The target is the bacterial iron donor protein CyaY.

Target sequence: MPRGDFADDNAFRQQVATDLRSLLDQLDEVDADELDPMLTPGTLTIRFESGATYVLSQQTPTHELWLSAELQAWHFVHEDGAWVERDTGEPMTELLGTLISKRLGEPVHLQL

Starting binder sequence: SSEEEEEEEKALAEFFEEANRIAEEFKESGDPEELRKKLAKMKEEAEKTGFSEEAFKVFEFIYDELLELAREYEEASQ

The two are predicted to dock like this:
């Protein structure tokens, strides 16, 4: 049985779809010349003007979101109403916001 | 170089998307042998990409997790 808040795969997929859409909407408010977010089913891709690429993708068998960024990778699980890093408990929105802020040189705050 | 790292990040993003597709197909089929075959093909593709050691470790992140999924499913079926 997968770790986290979801009773079944449909509940997981619905929460992911909602959250990735929210992240897309928030990132679309950032200057379009600096980054270009794109959403496909279960996957949010963020391409930076610099050429860097982040991908946040659902993994239904584990009820996780997986992030590739800056030649590193993270697993997030949904616990107590929030996506948190599987091993450290760091909130996903804080981790992702920090990565993007550093890349852009200006603060980006994300909330779900 | 910075350009090489960016190309590696793009390639890794494509493998993360492929891993998502493989995982969704596995949820539909429930077939760990099919999962193993697709993982072997994906690893072949990653080996041909010529990743640096740093980037290949990120690829192995997704590869190892899905391989463990196949193993766990096989054990639960015994």
């Amino acid at each position: 049985m997968p770790r986290g808040d979801f009773a079944d795969d449909n509940a997981f997929r619905q929460q992911v779809a909602t959250d990735l859409r929210s992240l897309l909407d928030q990132l679309d408010e950032v200057d379009a010349d600096e980054l270009d977010p794109m959403l496909t089913p279960g996957t949010l891709t963020i391409r930076f003007e610099s050429g860097a690429t982040y991908v946040l993708s659902q993994q239904t068998p584990t009820h996780e979101l997986w992030l590739s960024a800056e030649l590193q990778a993270w697993h997030f699980v949904h616990e107590d109403g929030a996506w948190v890093e599987r091993d450290t408990g760091e909130p996903m929105t804080e981790l992702l916001g920090t990565l993007i802020s550093k890349r852009l040189g200006e603060p980006v705050h994300l909330q779900l | 170089s910075s350009e090489e790292e960016e190309e590696e990040e793009k390639a890794l993003a494509e493998f993360f998307e492929e891993a998502n597709r493989i995982a969704e197909e596995f949820k539909e089929s429930g077939d760990p042998e099919e999962l193993r075959k697709k993982l072997a093909k994906m690893k072949e593709e990653a080996e041909k990409t010529g990743f640096s050691e740093e980037a290949f470790k990120v690829f192995e992140f997704i590869y190892d997790e899905l391989l463990e999924l196949a193993r766990e499913y096989e054990e639960a079926s015994q």

All structures and binding effects described here are computed predictions, and none has been measured.

## Mutant 1: positions 8, 16 and 19

Carrying E to Y at position 8, F to R at position 16 and A to H at position 19, the modelled complex appears far less stable than the starting design, which remains the reference. The mutant cannot be placed reliably on the target. In the reference, binder E8 and A19 only graze the target, whereas F16, midway along the first helix, lies against target V55, W66, L67 and S68. A charge in this largely nonpolar patch is a plausible cause, although the three changes cannot be separated.

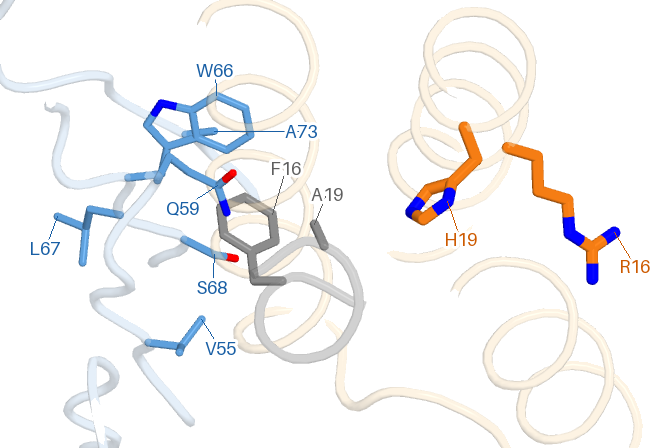
F to R at position 16 and A to H at position 19, laid onto the reference pose near target V55, Q59 and W66, with old side chains gray, new ones orange and target residues blue. In every panel, a dashed line is a polar contact in that particular model; some don't hold up in repeat predictions, and the text doesn't count them.

## Mutant 2: positions 6, 13 and 61

Introducing E to N at position 6, A to Y at position 13 and F to T at position 61 sharply lowers the binder's predicted affinity. No dependable binding mode emerges. Originally, binder E6 meets target G51, A13 meets target V55, and F61, on the third helix, covers target A73 and H75. A tyrosine may not fit where an alanine sat, but the other changes could also contribute.

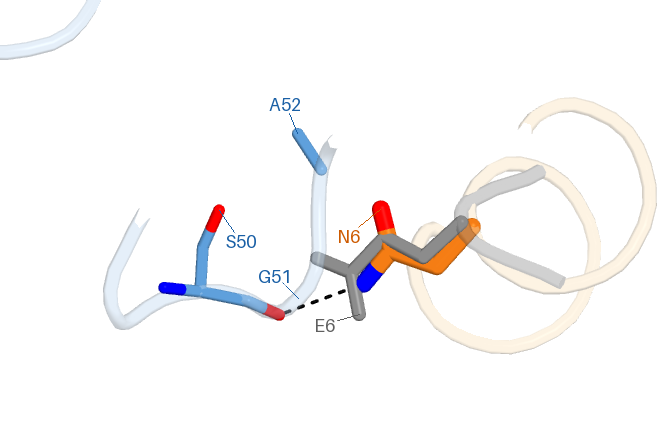
E to N at position 6, with target S50, G51 and A52.

## Mutant 3: positions 8, 61 and 66

With E to D at position 8, F to L at position 61 and L to V at position 66 introduced, the computed affinity falls. Binder D8 stays peripheral and V66 still reaches target W66, but L61 loses the contacts with target A73 and H75. The first helix also rearranges its contacts, gaining some while binder E9 loses its hydrogen bond to the backbone of target T53. The loss may therefore be spread across the interface.

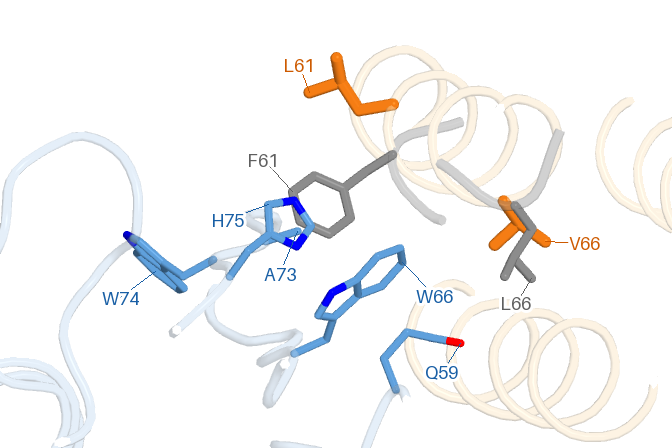
F to L at position 61 and L to V at position 66, with target W66, A73 and H75.

## Mutant 4: position 6

The mutant with E to L at position 6 is predicted to bind more strongly than the reference. Binder E6 touches only target G51, while L6 covers both G51 and A52. These small residues offer no charged partner for a glutamate, so leucine probably suits them better by burying nonpolar surface. The gain comes despite a lost hydrogen bond between binder E65 and target H75. This mutant becomes the reference.

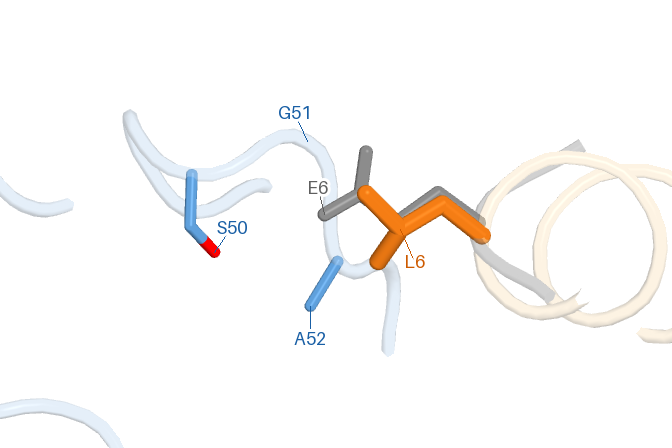
E to L at position 6, with target S50, G51 and A52.

## Mutant 5: position 2

As for S to E at position 2, the binder is expected to bind about as well as before. Neither side chain makes a lasting contact with the target from this position at the start of the first helix, which fits the absence of an effect. The change is not kept.

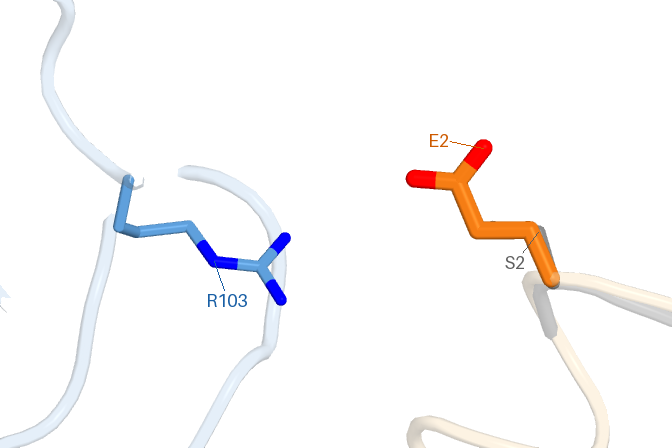
S to E at position 2, with target R103.

## Mutant 6: positions 8, 13 and 27

In comparison to the reference, the binder carrying E to K at position 8, A to V at position 13 and K to R at position 27 shows a large loss of predicted affinity. Its position on the target is uncertain. In the reference, binder K27 forms a salt bridge with target D9 and rests against T60 and P61; arginine preserves the charge but alters the shape. As in mutant 2, binder A13 is enlarged, suggesting little room beside target V55. Both mutants carry other changes, however, and the cause is not isolated.

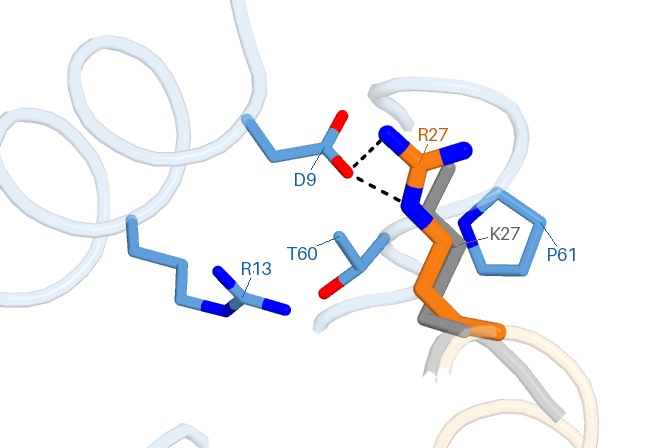
K to R at position 27, with target D9, R13, T60 and P61.

## Mutant 7: positions 5, 17 and 54

Carrying E to D at position 5, E to I at position 17 and E to K at position 54, the complex is predicted to be more stable than the reference. Binder D5 and K54 touch target L71, as their predecessors do. Position 17 trades a hydrogen bond to target T45 for contacts with T43 and V55, a strand surface that should suit a branched, nonpolar side chain. The binder also becomes less negative, which may help against an acidic target. Credit belongs to the set, and all three changes pass into the new reference.

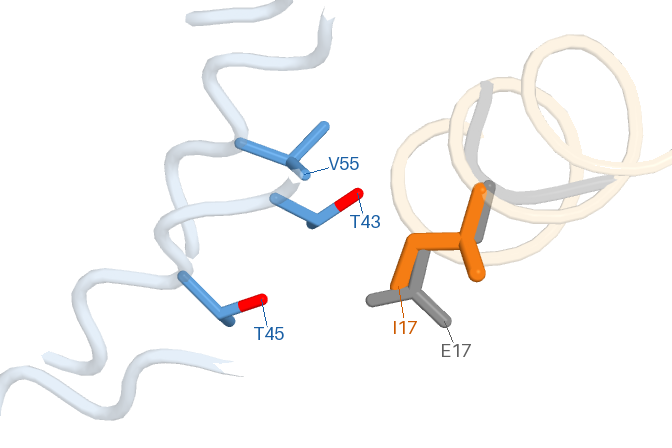
E to I at position 17, with target T43, T45 and V55.

## Mutant 8: position 58

Introducing V to A at position 58 greatly lowers the modelled affinity. Binder V58, on the third helix, lies against target L71 and Q72, whereas A58 reaches only Q72. Binder L12 picks up a contact with target L71, but binder I17 loses target T43 and binder A19 loses a backbone hydrogen bond to target Q59. Removing two methyl groups may leave a gap that unsettles how the helices sit on the target. Valine is retained.

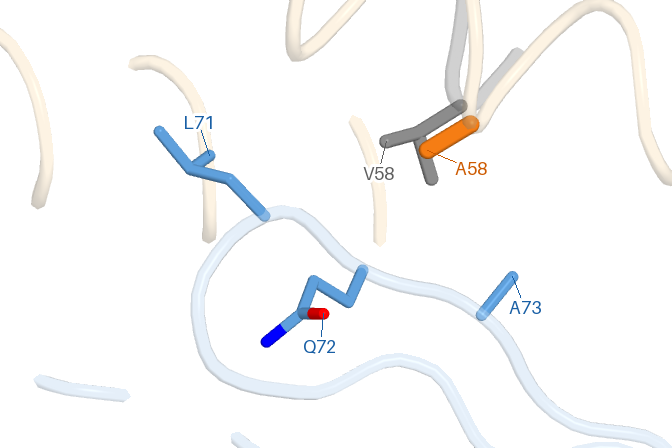
V to A at position 58, with target L71, Q72 and A73.

## Mutant 9: position 9

With E to M at position 9 introduced, the predicted affinity holds steady. Binder E9 hydrogen bonds to the backbone of target T53 and E70, but sits close to the negative charge of that same E70. M9 gives up the bonds, avoids the repulsion and lies against target A52, E70 and L71. These effects plausibly cancel, and the reference keeps E9.

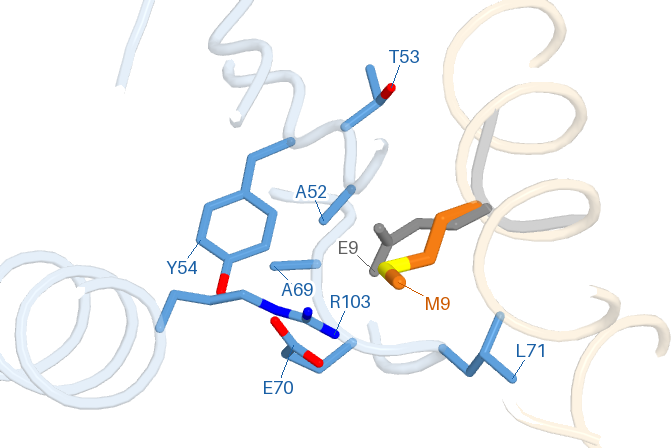
E to M at position 9, with target A52, T53, E70 and L71.

## Mutant 10: positions 9, 20 and 28

The mutant combining E to M at position 9, N to M at position 20 and E to D at position 28 is predicted to bind far more weakly than the reference. No reliable arrangement of the complex is found. Binder E9 and N20 both hydrogen bond to the target backbone, N20 at Q58, while binder E28 has no stable contact. Since M9 alone is tolerated, the cost may come from removing both polar anchors together, or from aspartate at position 28 destabilizing the helix.

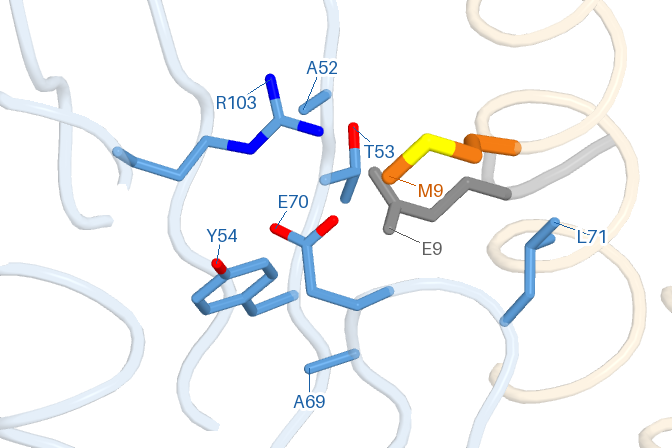
E to M at position 9, with target A52, T53, E70 and L71.

## Mutant 11: position 27

As for K to F at position 27, the binder ends up binding worse in the prediction. Binder F27 lies against target D9, R13 and T60, but it cannot form the lysine's salt bridge with D9 and no longer touches target P61. Smaller contacts shift elsewhere, including a new one between binder N20 and target S57. An aromatic ring seems a poor substitute for a charge pair at this polar edge, and K27 stays.

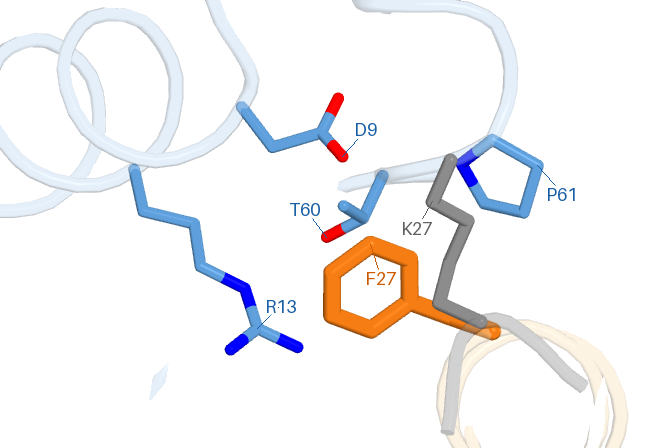
K to F at position 27, with target D9, R13, T60 and P61.

## Mutant 12: positions 2, 20 and 29

In comparison to the reference, the binder carrying S to E at position 2, N to M at position 20 and S to K at position 29 shows essentially no change in computed affinity. Binder E2 now forms a salt bridge with target R103, and K29 stays clear of the target. M20 exchanges the hydrogen bond to target Q58 for contacts with S57, Q59 and W66, while binder L6, E9 and A13 each lose a contact. Gains and losses appear to balance, so M20 alone is unlikely to explain mutant 10. None of the changes is kept.

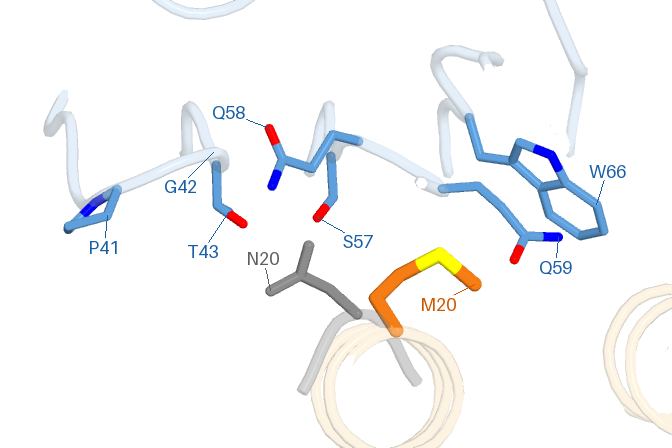
N to M at position 20, with target S57, Q58, Q59 and W66.

## Mutant 13: position 10

Carrying K to R at position 10, the modelled complex appears as stable as the reference. Both binder side chains place a positive charge near target R47, so any repulsion presumably persists. Binder I17 loses its contact with target T43 at no evident cost. The reference is unchanged.

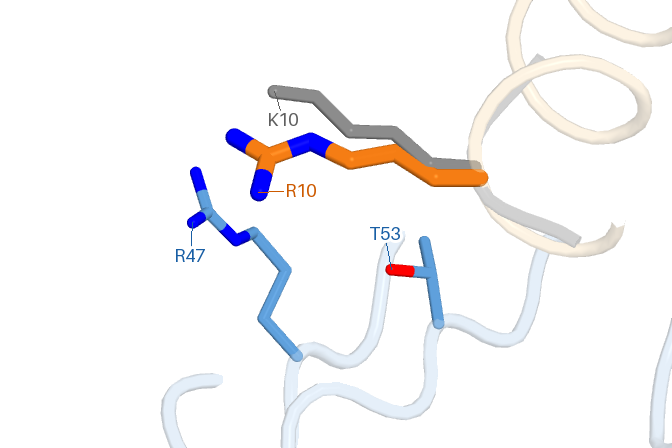
K to R at position 10, with target R47 and T53.

## Mutant 14: position 61

Introducing F to N at position 61 preserves the predicted affinity. The binder's ring, which covers target A73 and H75, gives way to an amide that hydrogen bonds to H75, perhaps compensating for the lost surface. An aromatic residue is thus not required here. Binder V58 also loses its contact with target L71, so that contact alone does not explain the large effect in mutant 8. The reference keeps F61.

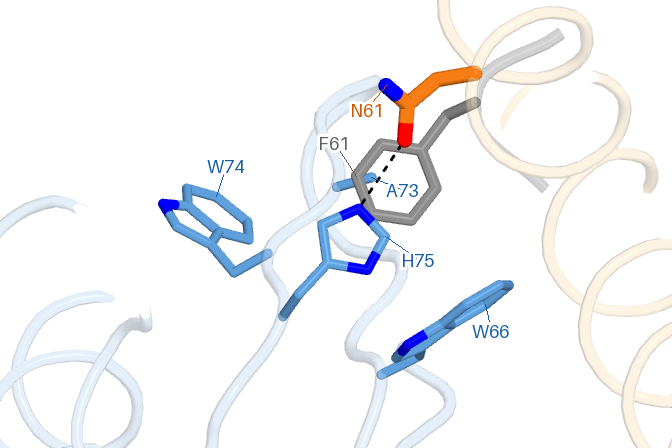
F to N at position 61, with target A73 and H75.

## Mutant 15: position 29

With S to K at position 29 introduced, the expected affinity stays level. Neither residue engages the target from the far end of the binder's first helix, and the added positive charge brings no evident benefit. The change is not adopted.

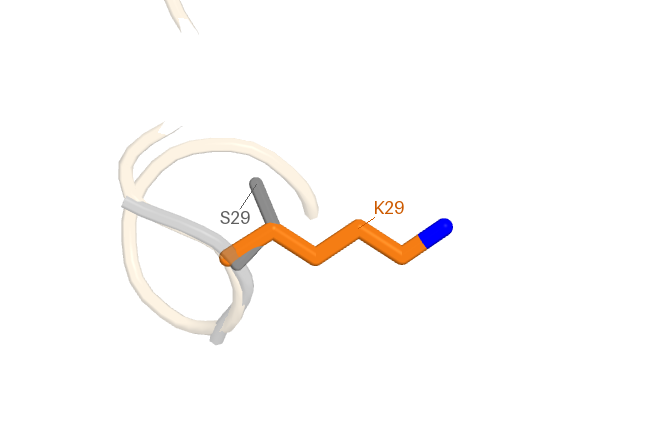
S to K at position 29, with no target residue close enough to be drawn.

## Mutant 16: position 65

The mutant with E to L at position 65 has predicted binding on par with the reference. Binder L65 keeps the contact with target W66 but loses the salt bridge to target R86. That pairing may be worth little, or leucine may offset it with a more nonpolar surface against the tryptophan. E65 remains.

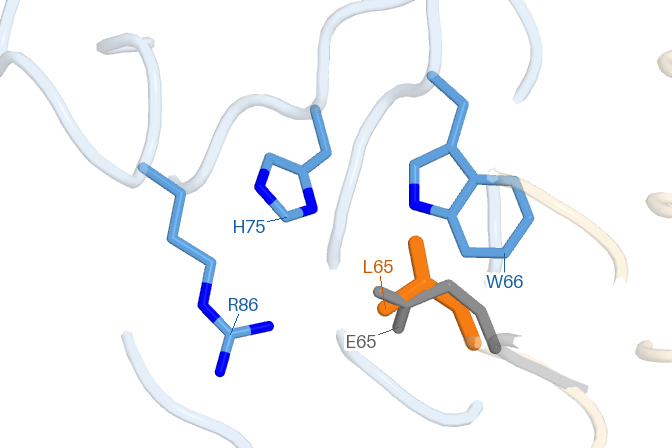
E to L at position 65, with target W66, H75 and R86.

## What the predictions favor

The best design overall is mutant 7, which is predicted to bind better than the start and has a confidently modelled interface. It carries E to D at position 5, E to L at position 6, E to I at position 17 and E to K at position 54.

Final binder sequence: SSEEDLEEEKALAEFFIEANRIAEEFKESGDPEELRKKLAKMKEEAEKTGFSEKAFKVFEFIYDELLELAREYEEASQ

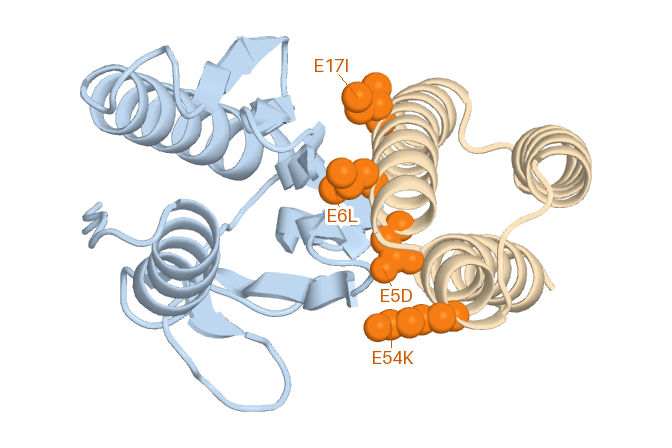
The whole final complex, with the target pale blue, the binder pale orange and the side chains that differ from the start as orange spheres.

The predictions favor nonpolar side chains from the binder's first and third helices against the target's strands and adjoining loops. Leucine at position 6 suits target G51 and A52, and valine is strongly preferred to alanine at position 58, beside target L71 and Q72. Binder F16, I62 and L66 gather around target W66, while A13 and I17 meet target V55, although none of these is tested alone.

Polar contacts differ in value. Binder K27 is best left paired with target D9, near the salt bridge between binder E24 and target R13. Position 61 accepts phenylalanine or asparagine, and position 65 glutamate or leucine. Positions 2 and 29 offer no predicted gain from the changes tried.

The changes to avoid are shrinking binder V58 and making position 27 aromatic. On weaker evidence from combined changes, the predictions also discourage enlarging A13, placing a charge at position 16, and removing the hydrogen bonds of E9 and N20 together.